The target is a bacterial adenylate cyclase, possibly a single domain of the full protein. The site spans several strands, an adjoining helix and nearby loops, and mixes hydrophobic side chains with polar and charged ones.

Target sequence: MNAGTHREIERKFLVRKLPDDLTSCRSTEILQGYLVSLDDGLQVRLRKSGERYTLTFKRGRGNVREEREIQLTATQFETLWPATEGRRLVKTRSEIPLGERTVEIDVYHGRHEGLVVAEVEFDEEEAAKNFQPPDWLGDDVTGDPRYSNQLLAS

Starting design, a 77-residue minibinder: SEEERRRLREAERFLREVRRDLRGRPLSELAEALRRVEEDVYDIIDSGEASRELLTLYFRILAAAGDAVDEAERRRR

Predicted structure:
């Protein structure tokens, strides 16, 4: 068991203008597919991020979600990957500092080419509620089904 | 297939047992049960014979074990 249950508190924004220094930031290609997606918010996600392979189990709705993640070997990932057919997405993630926080900028590829979404993670719900987005972030789309990765992968 | 149907029936029984048997147990026992379910998931993956349906049932079992842990943590608060 790698880690216990972790609450994920995040907000999502469309990106109005990419920061000028995005290309100088570390970026990682993410290949993601869904094994299980249920109407009650339970989802099981398979992800390759660089050379890291994970299986993530998430529950909850909106900006507060519980997640449990286990690491996989490359062989285990390859064994499971075919079962995600039809429920996949590809994106490039860059991490940009914002004060003491890190903003994750996801540039989507393939079916969603042109979509750029920022995700900001928080330790507590009050911090998320009080967060004031900088001017290069646009609409807050937290909890909007159109921008959930589960539905983007469908 | 007959083998897949057998494995599915076994997984369904296990889900019911996890839900019934874990309610009210100490947090340490629930955490251990959760680890054992995670090991079963690895075994299924490593077997190379996992179907999407079988994996879904085991993920439901994992969720049920996690629910029991979460409930026990709430009781401590």
């Amino acid at each position: 068991m790698n880690a216990g249950t972790h609450r994920e508190i995040e907000r999502k924004f469309l990106v109005r203008k990419l920061p000028d220094d995005l290309t100088s930031c570390r970026s990682t290609e993410i290949l993601q597919g869904y094994l299980v997606s249920l109407d009650d918010g339970l989802q099981v996600r398979l992800r390759k991020s660089g050379e890291r392979y994970t299986l993530t189990f998430k529950r909850g709705r909106g900006n507060v979600r519980e997640e449990r993640e286990i690491q996989l070997t490359a062989t285990q990932f390859e064994t499971l990957w075919p079962a995600t057919e039809g429920r996949r997405l590809v994106k490039t993630r860059s991490e940009i500092p914002l004060g003491e926080r890190t903003v994750e900028i996801d540039v989507y590829h393939g079916r969603h080419e042109g979509l750029v979404v920022a995700e900001v993670e928080f330790d507590e719900e009050e911090a998320a509620k009080n967060f004031q987005p900088p001017d290069w972030l646009g609409d807050d789309v937290t909890g909007d089904p159109r921008y959930s990765n589960q539905l983007l992968a469908s | 297939s007959e083998e897949e149907r057998r494995r599915l029936r076994e997984a369904e029984r296990f889900l019911r047992e996890v839900r019934r048997d874990l309610r009210g147990r100490p947090l340490s026992e629930l955490a251990e049960a959760l680890r054992r379910v995670e090991e079963d998931v690895y075994d299924i993956i490593d077997s190379g014979e996992a179907s999407r349906e079988l994996l879904t049932l085991y993920f439901r079992i994992l969720a049920a074990a996690g629910d029991a842990v979460d409930e026990a943590e709430r009781r401590r608060r």

All structures and changes in binding described here are predictions, not measurements.

The binder starts with two helices against the site. On helix 2, Y42, I45 and D46 meet the stretch from target I70 to L80. On helix 3, F59 and A63 lie against target V44, L55 and F57, while D67 and D70 form salt bridges with target R59. Below, residues belong to the binder unless marked as the target's.

## Step 1: A63F

Predicted affinity following A63F turns out much higher. Alanine at this helix 3 position reaches only target F57, whereas phenylalanine spreads across target F57, K58, R59, E66, E67 and R68. Long charged side chains have nonpolar stems, and the ring probably covers strand surface that a methyl group leaves open. A63F is carried forward.

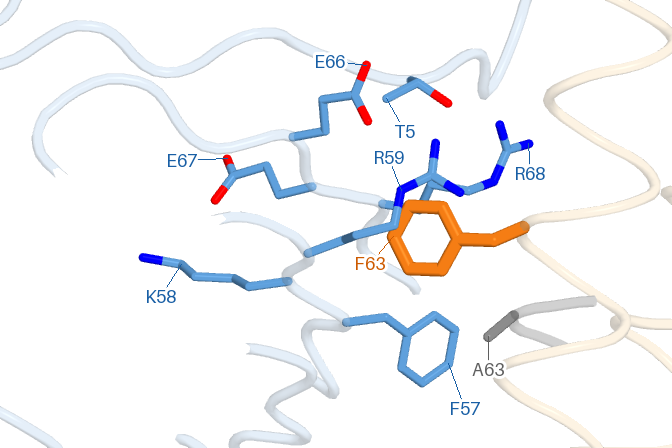
A63F beside target F57, K58, R59, E66, E67 and R68, with the old side chain gray, the new one orange and target residues blue. In every panel, a dashed line is a polar contact in that particular model; the discussion ignores those that don't recur across predictions.

## Step 2: I45H

With I45H, predicted binding weakens sharply. Isoleucine rests against Q76 and L80 on the target helix, but the histidine variant cannot be placed reliably. A polar ring is presumably a poor substitute for a branched hydrocarbon beside leucine. I45 stays.

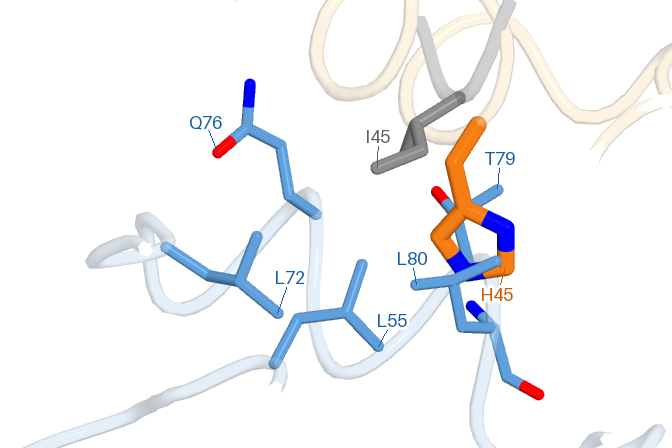
I45H laid onto the earlier pose, near target Q76, T79 and L80.

## Step 3: R52M+L62Q

Relative to the best design so far, R52M+L62Q reduces predicted binding. M52 removes a positive charge near target R87 and touches target L35. L62 sits against target F57, which Q62 only grazes, and E38 loses its salt bridge to target R68. Lost hydrophobic cover may outweigh any relief of repulsion, though the two changes cannot be separated. Neither is kept.

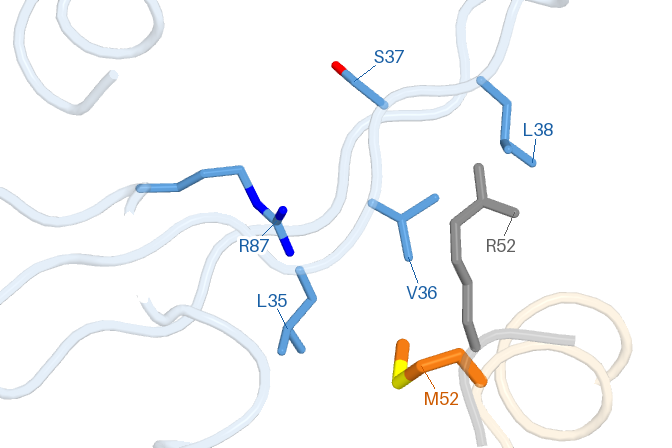
R52M near target L35, V36 and R87.

## Step 4: Y42L+G66Q

The modeled complex suggests that Y42L+G66Q loosens binding. Y42 contacts target I70 and Q76 and hydrogen-bonds to the backbone of target Q71. Leucine, shorter and without a hydroxyl, retains only target I70. Q66 gains a hydrogen bond to target T5, but the pose shifts and F63 trades target R68 for target L42. Either change could be responsible, and both are dropped.

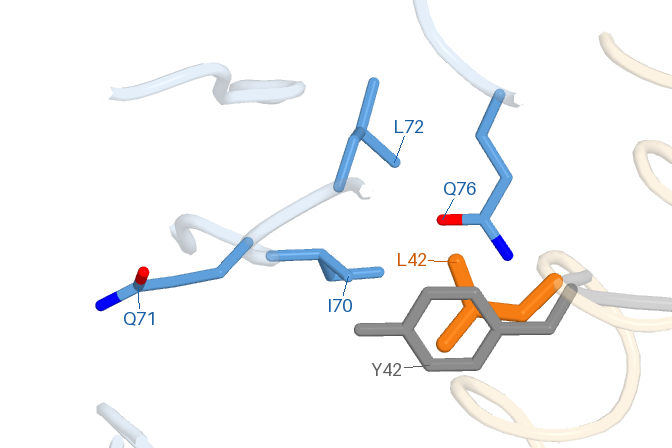
Y42L near target I70, Q71 and Q76.

## Step 5: I45Q+D67N

The predicted verdict on I45Q+D67N is a badly impaired binder. No reliable pose emerges. The pair puts a polar amide where isoleucine meets target L80 and removes the charge that pairs with target R59. Step 2 makes position 45 a plausible cause, but D67N may contribute. The A63F design stands.

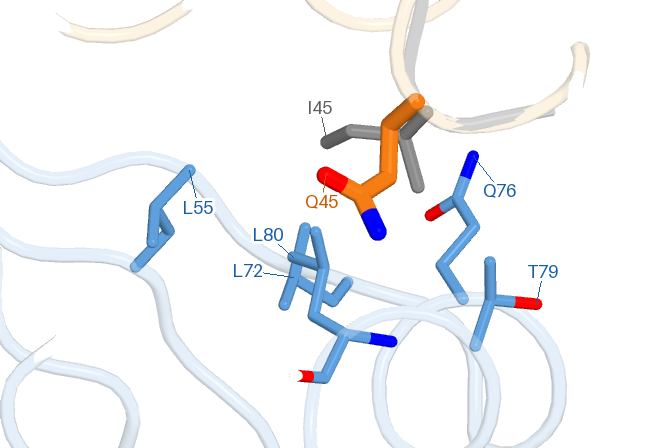
I45Q overlaid on the earlier pose, near target Q76, T79 and L80.

## Step 6: D46N+D70H

Computed affinity following D46N+D70H turns out much lower. The contacts explain little of this: N46 keeps the hydrogen bond to target Q76, H70 gives up only a glancing touch on target T5, and binder L55 slips off target L35. Both changes remove negative charge, so a longer-range electrostatic cost is possible. Both aspartates stay.

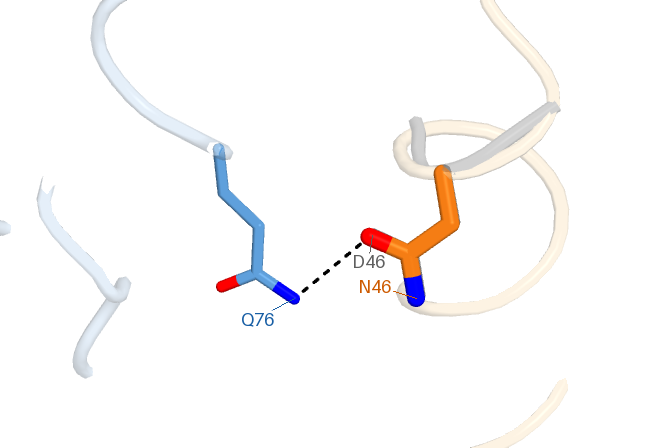
D46N beside target Q76.

## Step 7: F59L+F63Y

With F59L+F63Y, modeled binding weakens. L59 keeps target F57 and exchanges target V44 for target L55. Y63 hydrogen-bonds to target E66 and reaches target L42, but no longer covers target K58, E67 or R68. The salt bridge to target R68 passes from E38 to D70. The new hydrogen bond may not repay the narrower packing, although F59L could also matter. The pair is set aside.

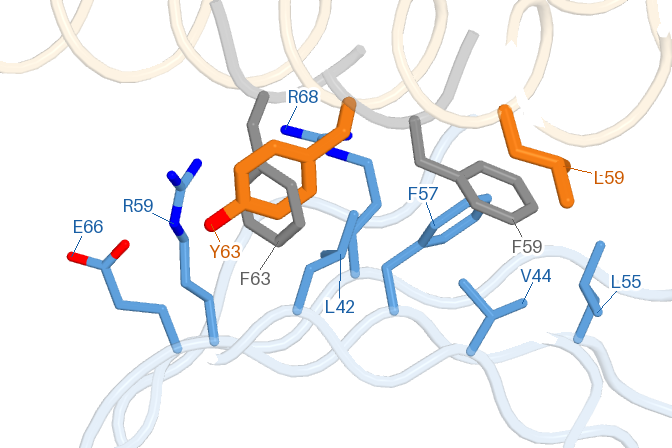
F59L+F63Y among target L42, V44, L55, F57, R59 and E66.

## Step 8: A50G+R52K

Relative to the best design so far, A50G+R52K does essentially nothing to predicted binding. A50, in a loop, only brushes target L80, so glycine has little contact to lose. K52 lies against target L35, V36 and A83 and hydrogen-bonds to the backbone of the last, with its charge still near target R87. Elsewhere, binder L55 and L62 lose packing, so gains and losses may cancel. Neither change is adopted.

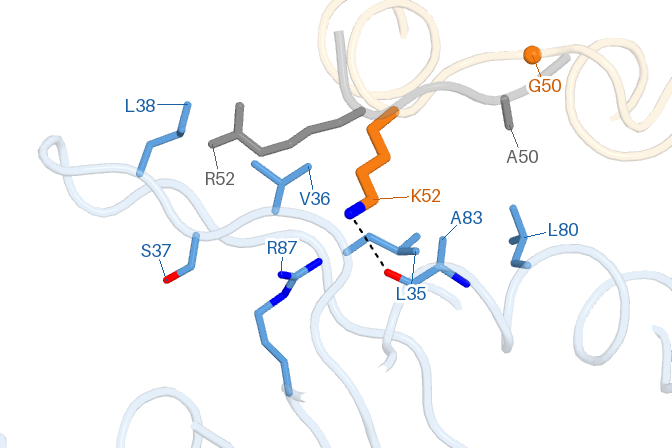
A50G+R52K near target L35, V36, L80, A83 and R87.

## Step 9: F59A+F63I

The modeled complex suggests that F59A+F63I tightens binding. Both side chains shrink: A59 touches target L42 and F57 instead of target V44 and F57, and I63 keeps only target R59. On helix 2, V41 now reaches target F57 and I70, while E38 swaps its salt bridge with target R68 for contact with target I70. Less bulk on helix 3 may let helix 2 settle closer, though neither change can be credited alone. This becomes the best design so far.

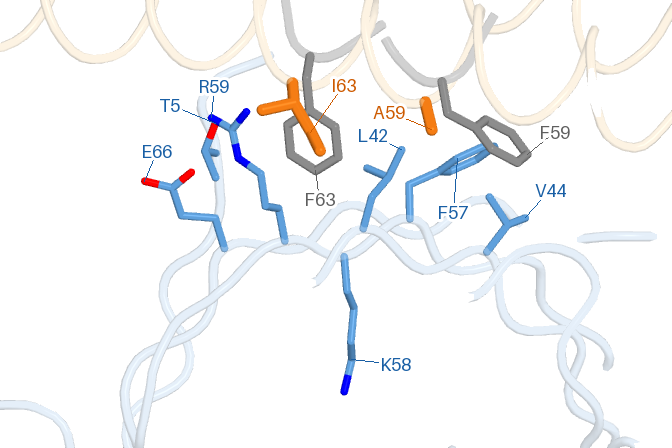
F59A+F63I among target L42, V44, F57 and R59.

## Step 10: R52I

For R52I, the computed verdict is an impaired binder. In the current design, R52 hydrogen-bonds to the backbone of target L35. Isoleucine touches that residue but cannot make the bond, and V41 loses target I70. Together with the methionine and lysine variants, this suggests that a long, positive hydrogen-bond donor suits the position despite nearby target R87. R52 stays.

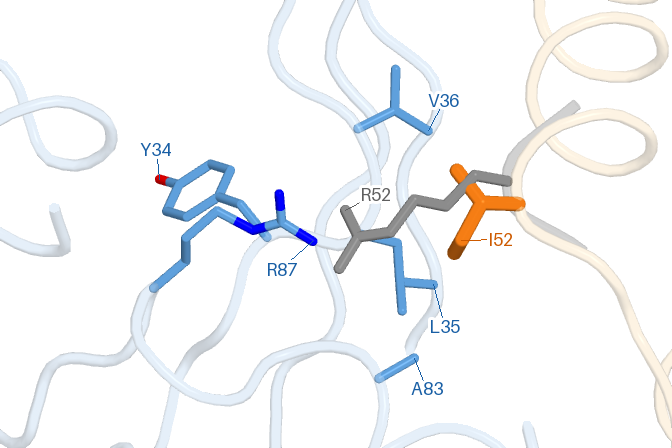
R52I near target L35, V36, A83 and R87.

## Step 11: A59Y

Predicted affinity following A59Y turns out far lower. Tyrosine adds target K58 to alanine's contacts, but the binder shifts. R60 loses its salt bridge to target D40 and its contact with target L42, and I63 leaves target R59. Phenylalanine fits here in earlier designs, so the trouble may be the extra hydroxyl, or a ring in this altered setting. A59 stays.

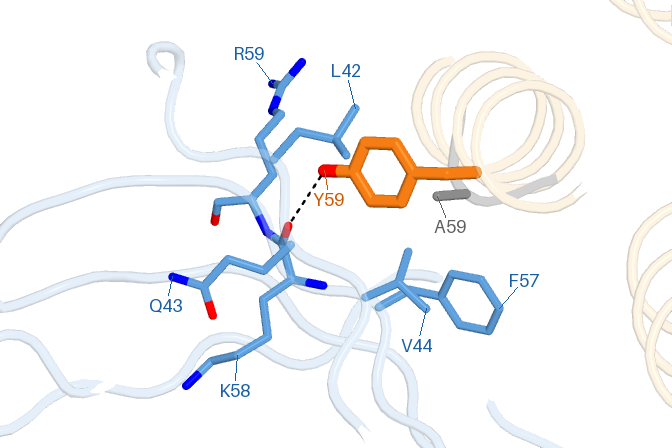
A59Y among target L42, F57, K58 and R59.

## Step 12: E38H+A50E

With E38H+A50E, expected binding weakens greatly. The complex has no dependable pose, so the cause is uncertain. Histidine replaces a glutamate lying against target I70, while position 50 gains a charge near hydrophobic target L80. Either could disturb the fit, and neither is kept.

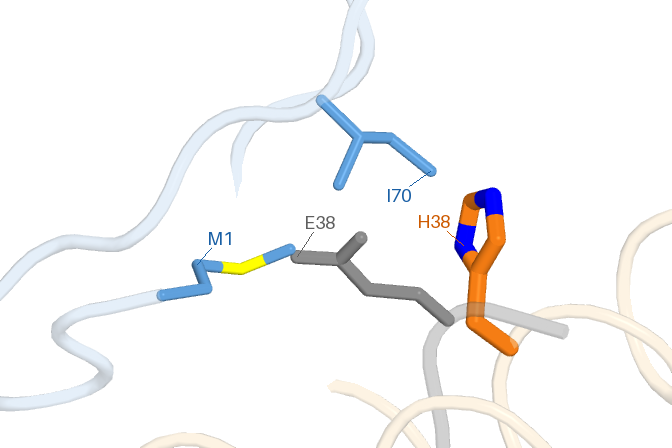
E38H laid onto the earlier pose, near target M1 and I70.

## Step 13: L55W

Relative to the best design so far, L55W reduces computed binding. Tryptophan keeps leucine's contact with target L35 and extends to target L55 and F57. However, Y42 loses target Q76 and its hydrogen bond to target Q71, and E38 leaves target I70. The large ring seems to gain its contacts at the expense of helix 2. Leucine stays.

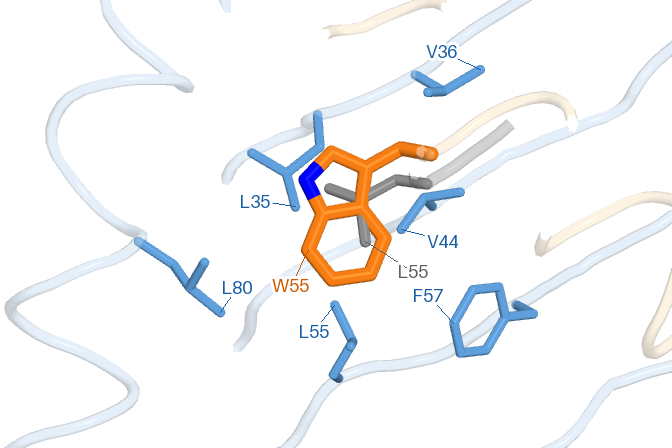
Binder L55W among target L35, V44, L55 and F57.

## Step 14: I45S+E73H

Modeling suggests that I45S+E73H loosens binding severely. The variant cannot be positioned with confidence. E73 has no stable partner on the target, whereas I45 sits against target Q76, T79 and L80. The small, polar serine is therefore the likelier cause, in line with the other polar replacements at 45. Both changes are dropped.

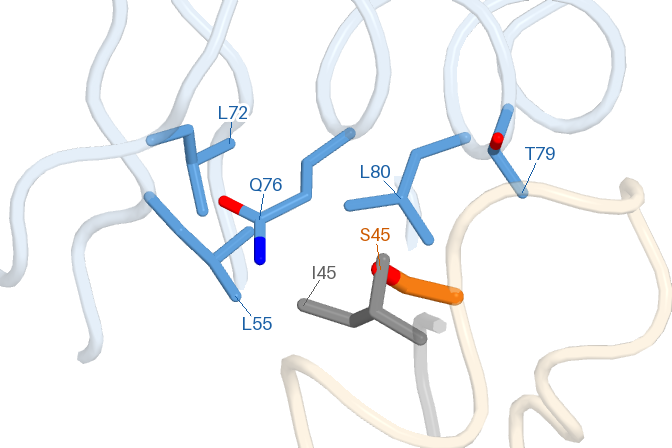
I45S overlaid on the earlier pose, near target Q76, T79 and L80.

## Step 15: R60S+L62D

The predicted verdict on R60S+L62D is a strongly impaired binder. Again the pose is unresolved. Serine cannot reproduce the R60 salt bridge to target D40, and aspartate puts a charge where L62 covers target F57 and R68. Both are plausible costs, and the step 9 design stands.

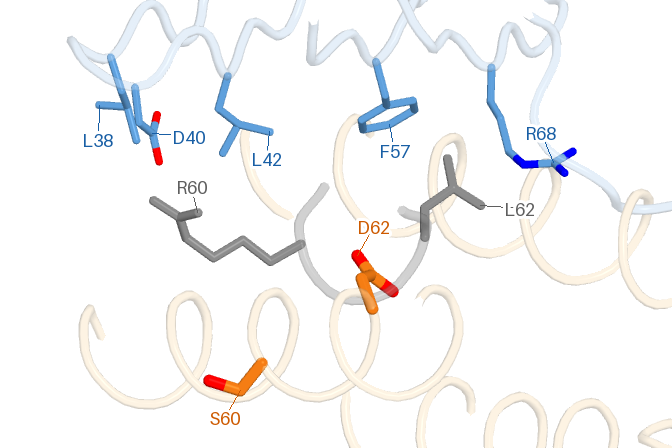
R60S+L62D laid onto the earlier pose, near target D40, L42, F57 and R68.

## Step 16: V41I+I63F

Modeled affinity following V41I+I63F turns out higher. Where I63 touches only target R59, F63 regains the broad footprint of step 1 and adds target L42. I41 keeps target F57 but loses target I70. The contacts point to the ring, perhaps well accommodated beside the small A59, although its effect is not isolated from V41I. Both changes are carried forward.

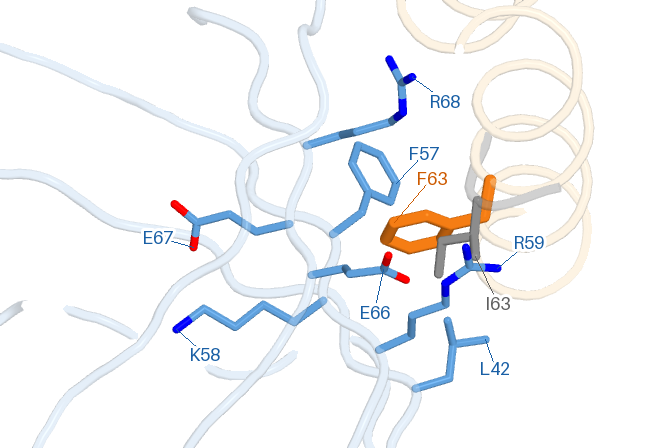
I63F among target L42, F57, K58, R59, E66, E67 and R68.

## Step 17: L62F

With L62F, predicted binding holds steady. Phenylalanine keeps leucine's contacts with target F57 and R68, and both it and I41 now reach target I70. Leucine apparently supplies enough hydrophobic cover already, so the added contacts bring no clear benefit. L62 stays.

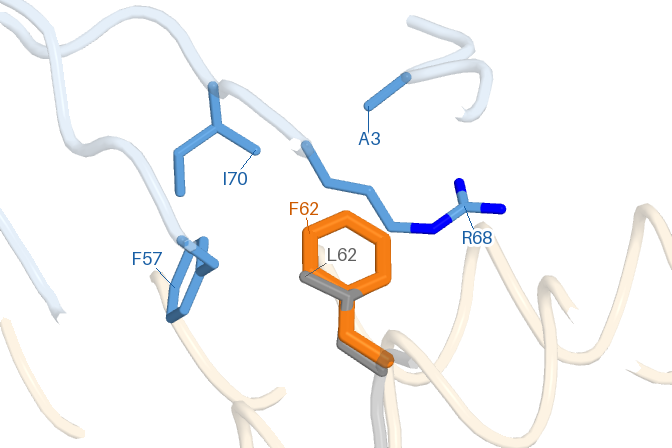
L62F near target F57, R68 and I70.

## The best design overall

The step 16 design ranks highest, with predicted binding far better than the start. Its net changes are V41I+F59A+A63F.

Final sequence: SEEERRRLREAERFLREVRRDLRGRPLSELAEALRRVEEDIYDIIDSGEASRELLTLYARILFAAGDAVDEAERRRR

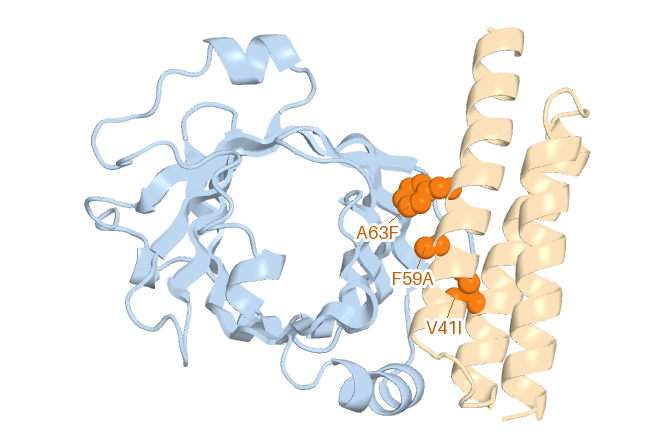
The final complex, with the target pale blue, the binder pale orange and the side chains changed by V41I+F59A+A63F as orange spheres.

## What this target wants

The predictions favor hydrophobic cover around target F57, supplied by I41, A59, L62 and F63. Phenylalanine at 63 has the clearest support, and does best in combination with alanine at 59 and isoleucine at 41. Position 62 accepts leucine or phenylalanine. Against the target helix, the predictions favor isoleucine at 45, where every variant with a polar replacement fares far worse.

Around this core, the favored design keeps Y42 bonded to the backbone of target Q71, D46 to target Q76, R60 to target D40 and D67 to target R59, although these positions are changed only in pairs. Position 52 appears to prefer arginine or lysine to a hydrophobic residue.

The predictions argue against polar side chains at 45 and 62, tryptophan at 55, tyrosine at 59, and removing the negative charges at 46 and 70 together. Extra bulk is favored where it covers open surface without displacing the contacts around it.